Student: The target is a family 2 glycosyl transferase from Planctomycetota, with this sequence: MTPIADLHYAIIVPAWNEEAIIAQTVGQLRTIAENLGRPYELIVVDDASSDRTAEYAVAAGARVVRVEKRQIAAVRNAGGHASTAPYLIFVDADTWLPETVLRHALLELDRGAVGGGSRVAFDGRGGPLSEAFFEAFKVLWYAQELAAGCFIFMRRDAFIALKGFDEQWFAGEEFWMSKALKARGRFAFLSEEVVSSARKQRAGTGPRMMLTLLALTVWFAIGRRKPLQSREKLAFWYDGKREGKPIDLG

The starting nanobody, numbered sequentially along its chain, is: QVQLQESGGGLVQPGGSLRLSCTASESISSFIFVGWYRQISGKERELVARIKMRSGSTDYSDSVKGRFTITRDNTKNTVYLQMNSLKRGDTAVYYCNALKRTEAGYQEIWGQGTQVTVSS

Structure prediction before any mutation:
Amino acid sequence: MTPIADLHYAIIVPAWNEEAIIAQTVGQLRTIAENLGRPYELIVVDDASSDRTAEYAVAAGARVVRVEKRQIAAVRNAGGHASTAPYLIFVDADTWLPETVLRHALLELDRGAVGGGSRVAFDGRGGPLSEAFFEAFKVLWYAQELAAGCFIFMRRDAFIALKGFDEQWFAGEEFWMSKALKARGRFAFLSEEVVSSARKQRAGTGPRMMLTLLALTVWFAIGRRKPLQSREKLAFWYDGKREGKPIDLG
Amino acid sequence: QVQLQESGGGLVQPGGSLRLSCTASESISSFIFVGWYRQISGKERELVARIKMRSGSTDYSDSVKGRFTITRDNTKNTVYLQMNSLKRGDTAVYYCNALKRTEAGYQEIWGQGTQVTVSS
Repeated sequence: MTPIADLHYAIIVPAWNEEAIIAQTVGQLRTIAENLGRPYELIVVDDASSDRTAEYAVAAGARVVRVEKRQIAAVRNAGGHASTAPYLIFVDADTWLPETVLRHALLELDRGAVGGGSRVAFDGRGGPLSEAFFEAFKVLWYAQELAAGCFIFMRRDAFIALKGFDEQWFAGEEFWMSKALKARGRFAFLSEEVVSSARKQRAGTGPRMMLTLLALTVWFAIGRRKPLQSREKLAFWYDGKREGKPIDLG
Repeated sequence: QVQLQESGGGLVQPGGSLRLSCTASESISSFIFVGWYRQISGKERELVARIKMRSGSTDYSDSVKGRFTITRDNTKNTVYLQMNSLKRGDTAVYYCNALKRTEAGYQEIWGQGTQVTVSS
């Protein structure tokens, strides 16, 4: 085994108005990373927060990169480009990452995986409709071994070669990244779980977003057989916003 | 500060059974999960079993599936691990583990550990 003993990784946390939780998230991530004993850096990408998110992230020991993107794919990309570490670990601010999962992710990258993800347990604060939707959605994602946006990891050279997350997608960016990584090499879908909060999803996920995710899931299944349809639906979303008739996809 | 108290460890012969208990210092119904990890000498700590408090759903590692059963008693704030058909390879320190939501995010809590030894 080549002693690329200087293998290290970056933990990248996108954040917008997370002052209530960011200090603990950073502290917990630092604790598990220190227990692993590998050189790392922890980057919080602050997307123009109006609260004290950036201040608290710095105080907790994160390196802060400030952006104004208002789009999760672009925020994650800024974090990925801010690091030169050979492995990139993307973790949302409202996600609890067990030490065992981080250890396993790094092990799979050491073994040649180009990237991967894990299962997700939700903390159960969603409404009945939201909970039912996400449970069904998880079945679909697990069946295809696709990373959830709240936890996805990859080699930096793959991130660069793929030009990061596709910023044209407002939702499902992790789905496209997972497929792109799978096309490039071995994708490690871990059987362990991370825990994610429904709080942010509820605040930003209304019936429109759920219908949009469902529609994307259906069209992606069709687009797997008919790619042209997916492109046309994307163009429709962009073009429609300029007419006098609003487009409401839910 | 939430505390977890384990009990029920000990020495048992192969094929035997033990029941571990984990009692929390506050209501377990508000936790996200309670479960058990173990550390076999010379190895990394590994998940054994976990029960999610809201749904009651359970997860088991492949090495214990079918032999171990995790259950709960919310009125006693206690989670049990029934360990049947024990093998020498189950010898480890067993840790109770829980995850609780807080205003600041999540708090992971660990018990002190209880030794289980399977030996003839």

All structures here are computed models, and the outcomes are predictions drawn from them rather than measurements.

What does G105N/Y106S do in the binder's CDR3?

Tutor: Predicted binding is far weaker. In the starting design, Y106 lies against target W96, D123 and V195 and hydrogen-bonds to D123, while the G105 backbone bonds to target Q24. The variant cannot be placed reliably on the target. Losing the large ring is a plausible cause, though the flexible glycine goes too. The starting design remains the template, the best design so far.

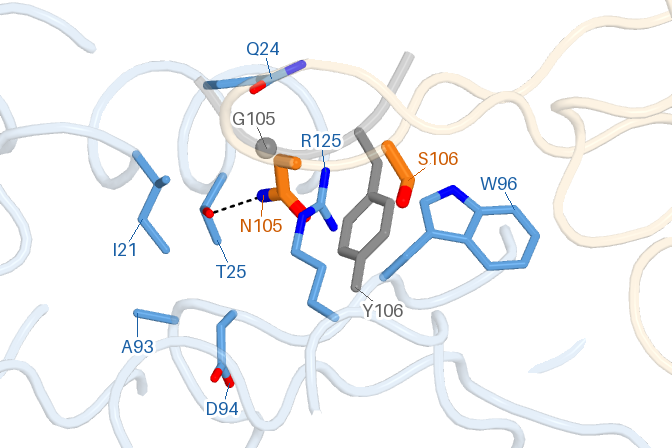
G105N/Y106S near target Q24, D94 and W96, with old side chains gray, new ones orange and target residues blue. These views use one predicted model apiece and draw its polar contacts as dashes; the text counts only contacts that most of the models share.

Student: What about K52H/S55K in CDR2?

Tutor: The predicted effect is positive. Binder position 52 trades a salt bridge with target E193 for a hydrogen bond. S55 has no steady partner, but the longer lysine reaches target E135, where a positive charge should suit the acidic surface. Either change could be responsible, and both enter the template.

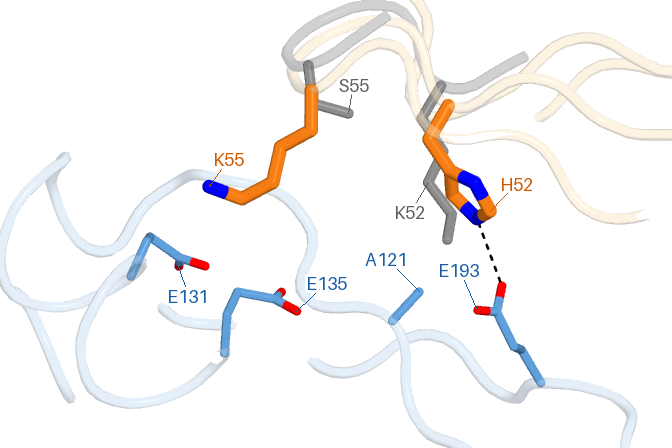
K52H/S55K with target A121, E131, E135 and E193.

Student: How does G105E/Y106G fare?

Tutor: It is expected to be a much weaker binder, and no dependable binding arrangement emerges. Glycine has no side chain to fill the tyrosine's place beside target W96 and V195, while glutamate adds bulk and charge next door. Either could hurt. The template stays.

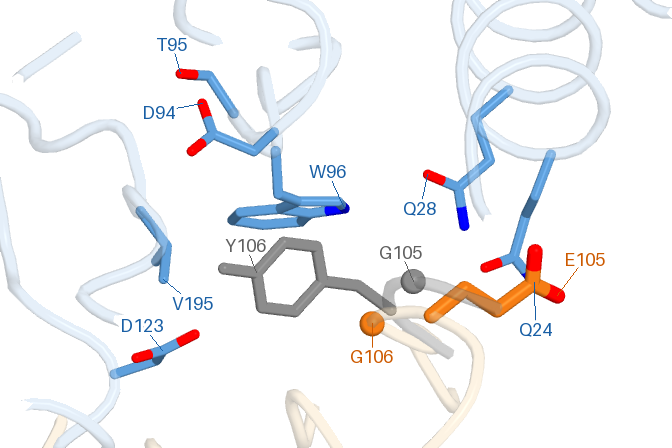
G105E/Y106G overlaid on the template's pose, with target Q24, W96, D123 and V195.

Student: And I32V/Y106V, which keeps both side chains hydrophobic?

Tutor: The predicted effect is strongly negative, so neither is kept. In the template, I32 of CDR1 and Y106 both rest against target D123 and V195. The valines shorten both side chains, and the binder's placement becomes uncertain. Hydrophobicity alone seems insufficient here, perhaps because valine lacks the reach and cannot offer a side-chain hydrogen bond.

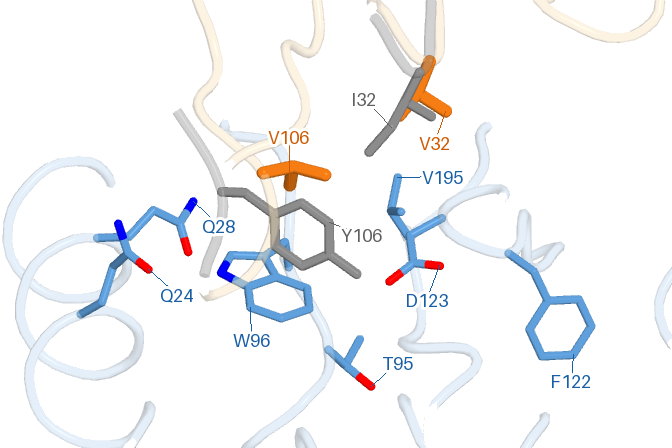
I32V/Y106V with target W96, D123 and V195.

Student: What happens with Q107H in CDR3?

Tutor: Predicted binding is stronger. The glutamine has no consistent contact, whereas histidine settles against target Q24, perhaps helped by its flat ring. Elsewhere in the loop, binder E103 gains a salt bridge with target R125, and Y106 meets target T95. These gains apparently outweigh the lost backbone hydrogen bonds from G105 to target Q24 and from Y106 to target Q28. H107 joins the template.

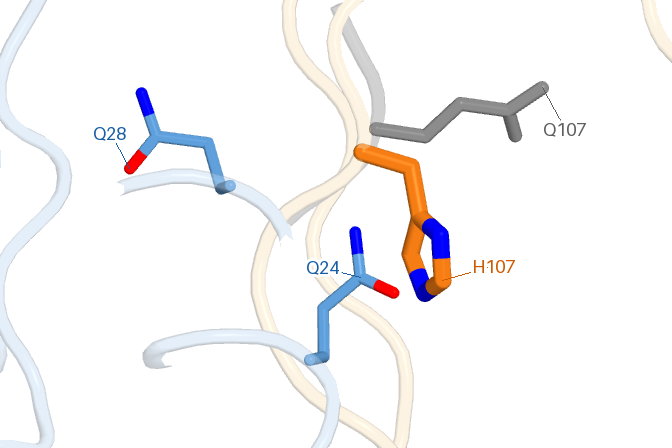
Q107H with target Q24 and Q28.

Student: Does E103D/A104S, in the same loop, make a difference?

Tutor: Predicted binding is about the same. The shorter aspartate still pairs with target R125, and serine, like alanine, only grazes target A20, I21 and Q24. Binder Y106 gains a hydrogen bond to the backbone of target S196, with no evident benefit. The template keeps E103 and A104.

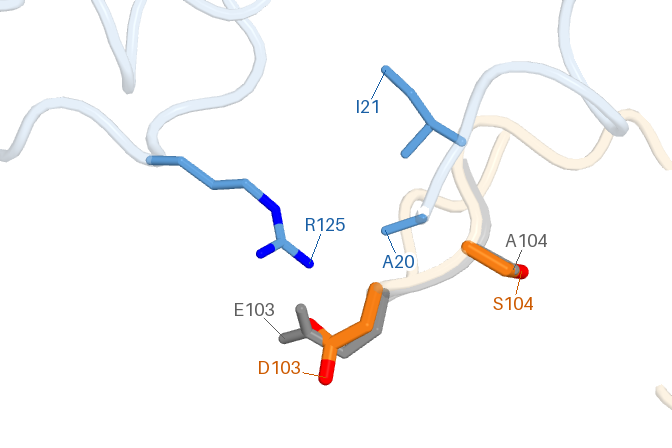
E103D/A104S with target A20, I21 and R125.

Student: What comes of R101D/G105M, also in CDR3?

Tutor: This is expected to be a far weaker binder, and it is set aside. R101 forms a salt bridge with target D123, despite sitting near the target's positive R125 and R199. Aspartate would turn that attraction into repulsion, and methionine could crowd the spot where G105 skims target I21 and Q24. Both explanations are tentative, since the variant has no trustworthy modeled position.

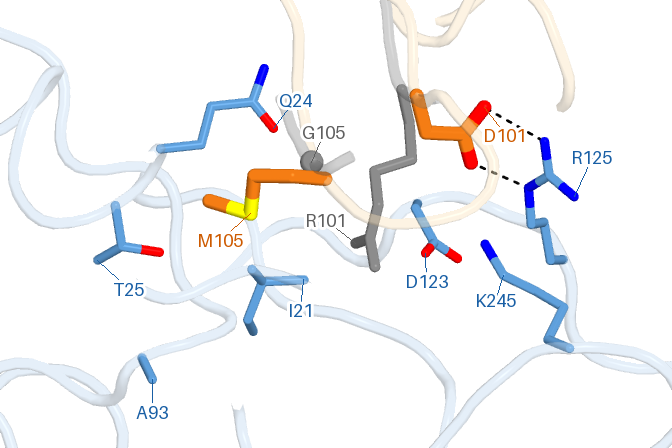
R101D/G105M with target I21, Q24, D123 and R125.

Student: How about R54T/H107N, spanning CDR2 and CDR3?

Tutor: Predicted binding is much weaker. Threonine touches target R125 but gives up the arginine's salt bridge with target E131. Asparagine loses the histidine's fit against target Q24 and only brushes Q28. The bridge from binder E103 to target R125 also disappears, although G105 regains its backbone bond to Q24. Lost charge pairing and poorer packing may both contribute, and the template stands.

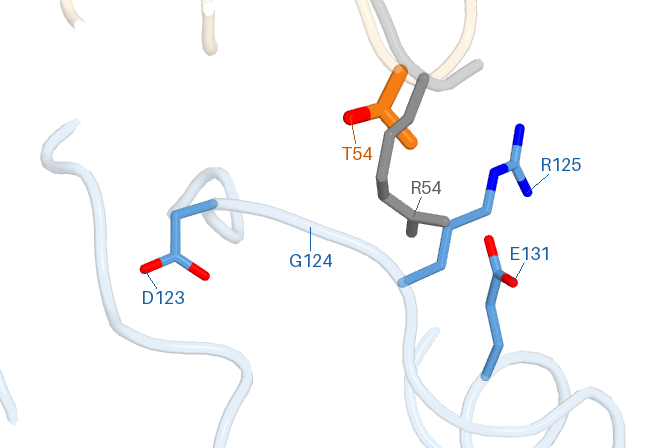
R54T with target D123, G124, R125 and E131.

Student: Suppose arginine and tyrosine trade places, as in R101Y/Y106R?

Tutor: The predicted effect is sharply negative, with no convincing complex, so the swap is dropped. Tyrosine at 101 cannot form the salt bridge with target D123, and arginine at 106 puts a flexible, charged chain where a ring meets target W96 and V195. The composition is identical, which suggests that each group needs its particular place.

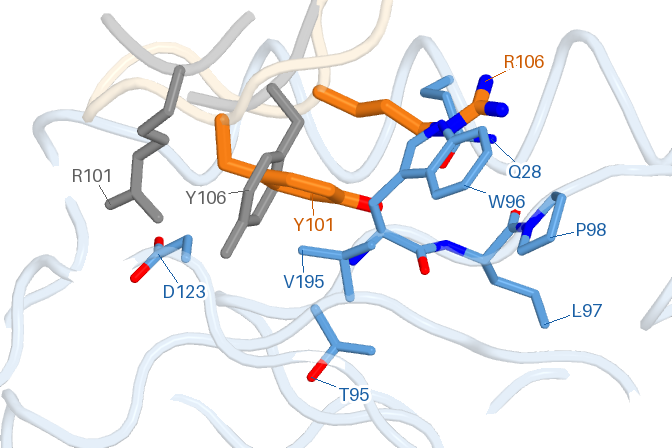
R101Y/Y106R overlaid on the template's pose, with target T95, W96, D123 and V195.

Student: What does Y106K/H107N give?

Tutor: Far weaker predicted binding, leaving the template as it is. Lysine might in principle pair with target D123, but the model finds no reliable way to seat this variant. The changes remove the rings that lie against target W96 and Q24, and a complementary charge apparently cannot make up for them.

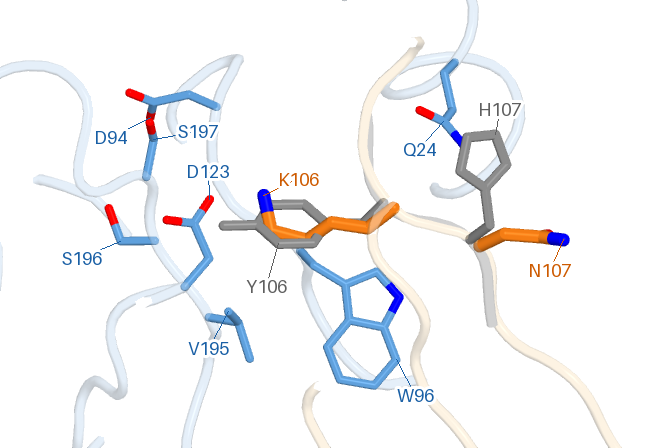
Y106K/H107N with target Q24, W96, D123 and V195.

Student: And A104T by itself?

Tutor: The predicted effect is neutral. Threonine makes the same glancing contact with target A20, I21 and Q24 as alanine. Together with the serine variant, this suggests an edge position that tolerates small side chains without gaining from them. A104 stays.

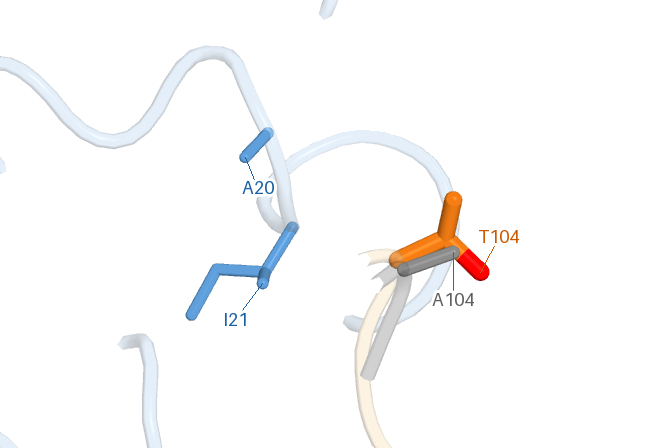
A104T with target A20 and I21.

Student: What is the result of G105T/Y106E?

Tutor: It is expected to be a weaker binder, and it is not carried forward. The nanobody adopts a different pose. Instead of sitting beside target W96 and D123, E106 forms a salt bridge with target R63 and backbone hydrogen bonds with target V64 and R66, which T105 also touches. These contacts belong to another patch, so they say little about what suits the original site.

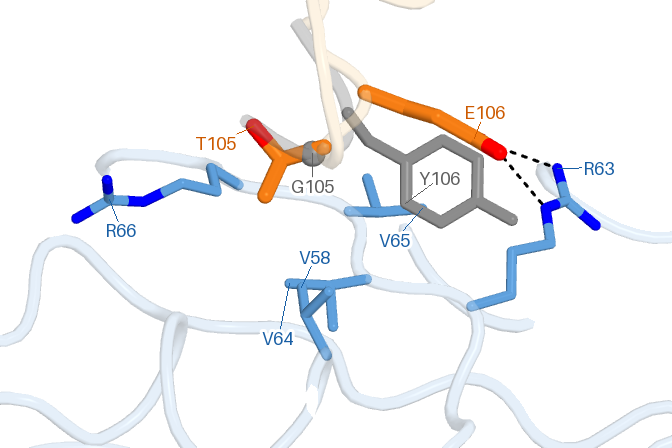
G105T/Y106E with the template overlaid on the variant's pose, near target R63, V64, V65 and R66.

Student: What does Y106E do alone?

Tutor: Predicted binding is far weaker, and the binder has no well-defined placement. This trial isolates position 106, showing that one change there is enough to upset the modeled complex. Glutamate removes the aromatic surface and would bring a negative charge beside target D123, probably a poor match in both respects. The template keeps its tyrosine.

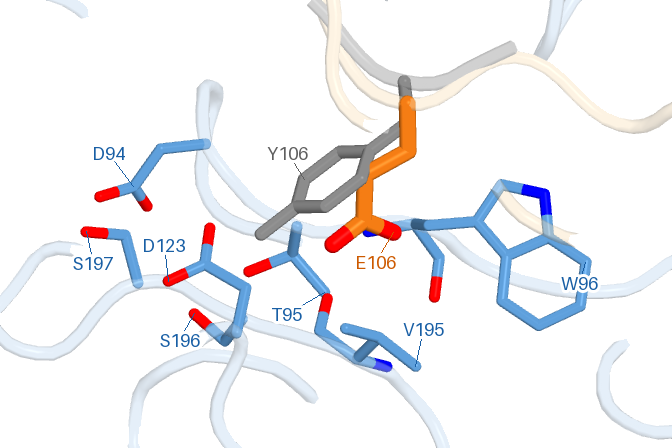
Y106E overlaid on the template's pose, with target T95, W96, D123 and V195.

Student: What about F33L/L99V, in CDR1 and CDR3?

Tutor: The predicted effect is negative. In the template, F33 leans on target W96, and L99 spans target W96 and V195. Afterward, L33 touches V195 instead, and V99 reaches only W96. The smaller side chains probably cover this hydrophobic patch less fully, though their separate costs are unknown. Neither is adopted.

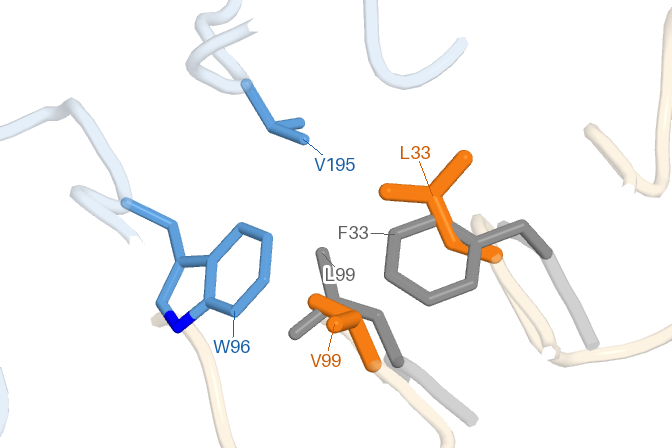
F33L/L99V with target W96 and V195.

Student: How does R54P/R101Y turn out?

Tutor: The variant is expected to be a much weaker binder, so both arginines stay. Proline keeps contact with target G124 and makes a backbone hydrogen bond to target R125, but the salt bridge to target E131 is gone. Y101 only skims target D123, with no charge to pair with it. Binder I32, F33 and H52 also lose their respective contacts with target V195, W96 and E193. New contacts with target A121 and F122 apparently do not compensate.

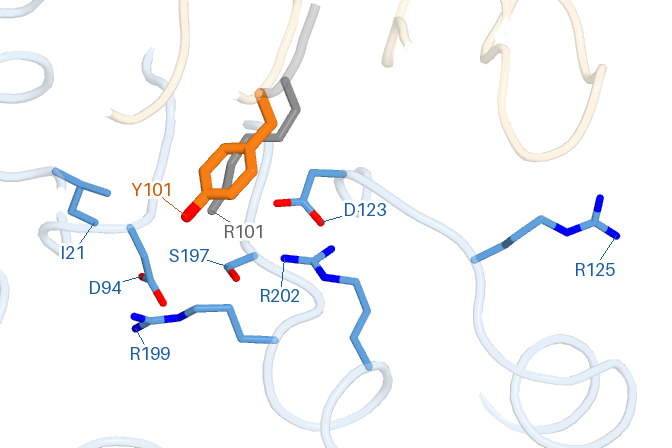
R101Y with target I21, D123, R125 and R199.

Student: And R54M/Y106H?

Tutor: Predicted binding is weaker, and the template is unchanged. Histidine preserves the contact with target W96 and the hydrogen bond to D123, but no longer reaches target T95, V195 or the backbones of D94 and S197. A smaller polar ring thus seems to do part of the tyrosine's job. Methionine touches target R125 but cannot form the E131 salt bridge, and binder E103 loses its bridge to R125, so the cost cannot be assigned to one change.

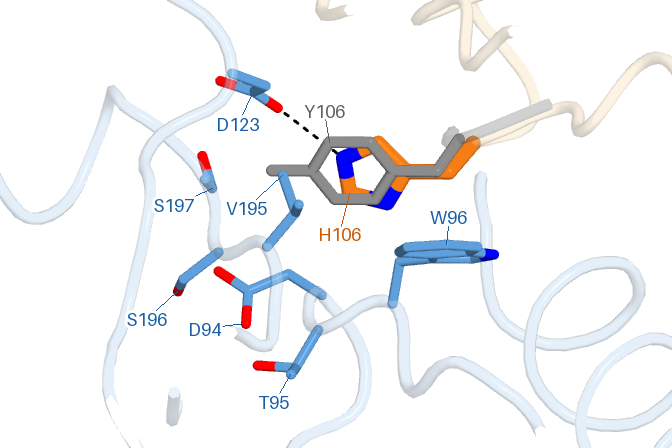
Y106H with target T95, W96, D123, V195 and S197.

Student: What does H52Y/E103D do?

Tutor: This is expected to be a stronger binder, and both changes enter the template. Tyrosine keeps the hydrogen bond to target E193, while its larger ring adds packing against target A121 and E193. D103 maintains the salt bridge with target R125. The new contacts, and the neutral result of E103D/A104S, point toward the tyrosine, although no trial isolates it.

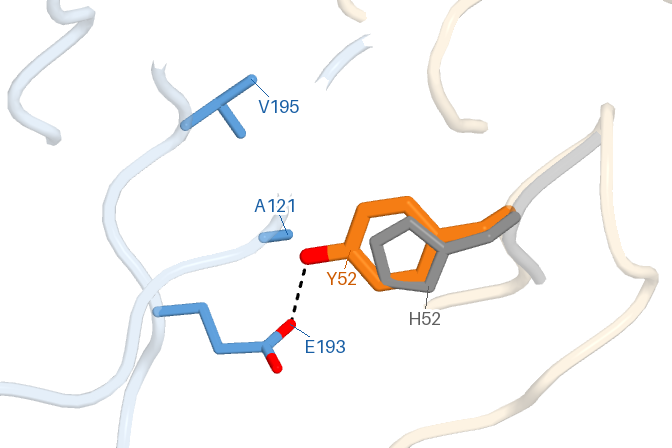
H52Y with target A121, E193 and V195.

Student: Which design is best overall?

Tutor: The one carrying K52Y/S55K/E103D/Q107H relative to the start. Its predicted binding is far stronger than the starting design's, and its interface is modeled with confidence. Its sequence is: QVQLQESGGGLVQPGGSLRLSCTASESISSFIFVGWYRQISGKERELVARIYMRKGSTDYSDSVKGRFTITRDNTKNTVYLQMNSLKRGDTAVYYCNALKRTDAGYHEIWGQGTQVTVSS

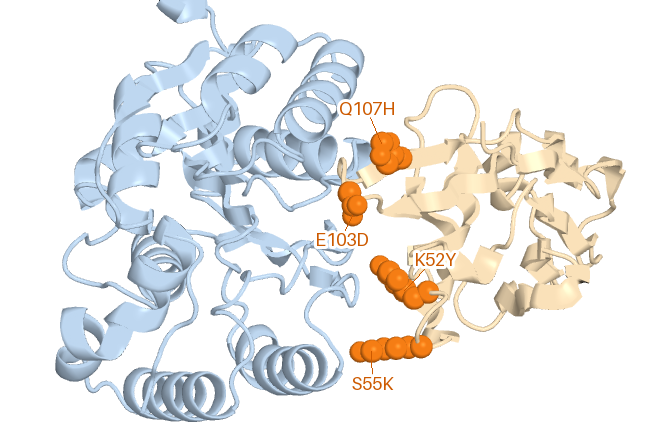
The whole final complex, with the target pale blue, the binder pale orange and the side chains of K52Y/S55K/E103D/Q107H as orange spheres.

Student: So what does this target want from a binder?

Tutor: The predictions favor generous coverage of target W96 and V195, combined with polar contacts to D123. Binder Y106 supplies both through its ring and hydroxyl, and every variant replacing it has weaker predicted binding. Bulky hydrophobic residues at binder positions 32, 33 and 99 complete that patch.

Around it, the models favor matched charges: binder R101 facing target D123, R54 facing E131, K55 bridging E131 and E135, and either acid at 103 facing R125. They also favor rings that add packing, with binder H107 against target Q24 and binder Y52 against target A121 and E193. Binder position 104 seems indifferent among the small residues tried.

The predictions argue against small, aliphatic or charged replacements at 106, shrinking 33 and 99 together, and giving up the arginines at 54 and 101. Glycine is the cautious choice at 105, since it is only ever changed alongside an important contact residue. Much of this advice rests on paired changes, so the most direct support is for tyrosine at 106 and histidine at 107.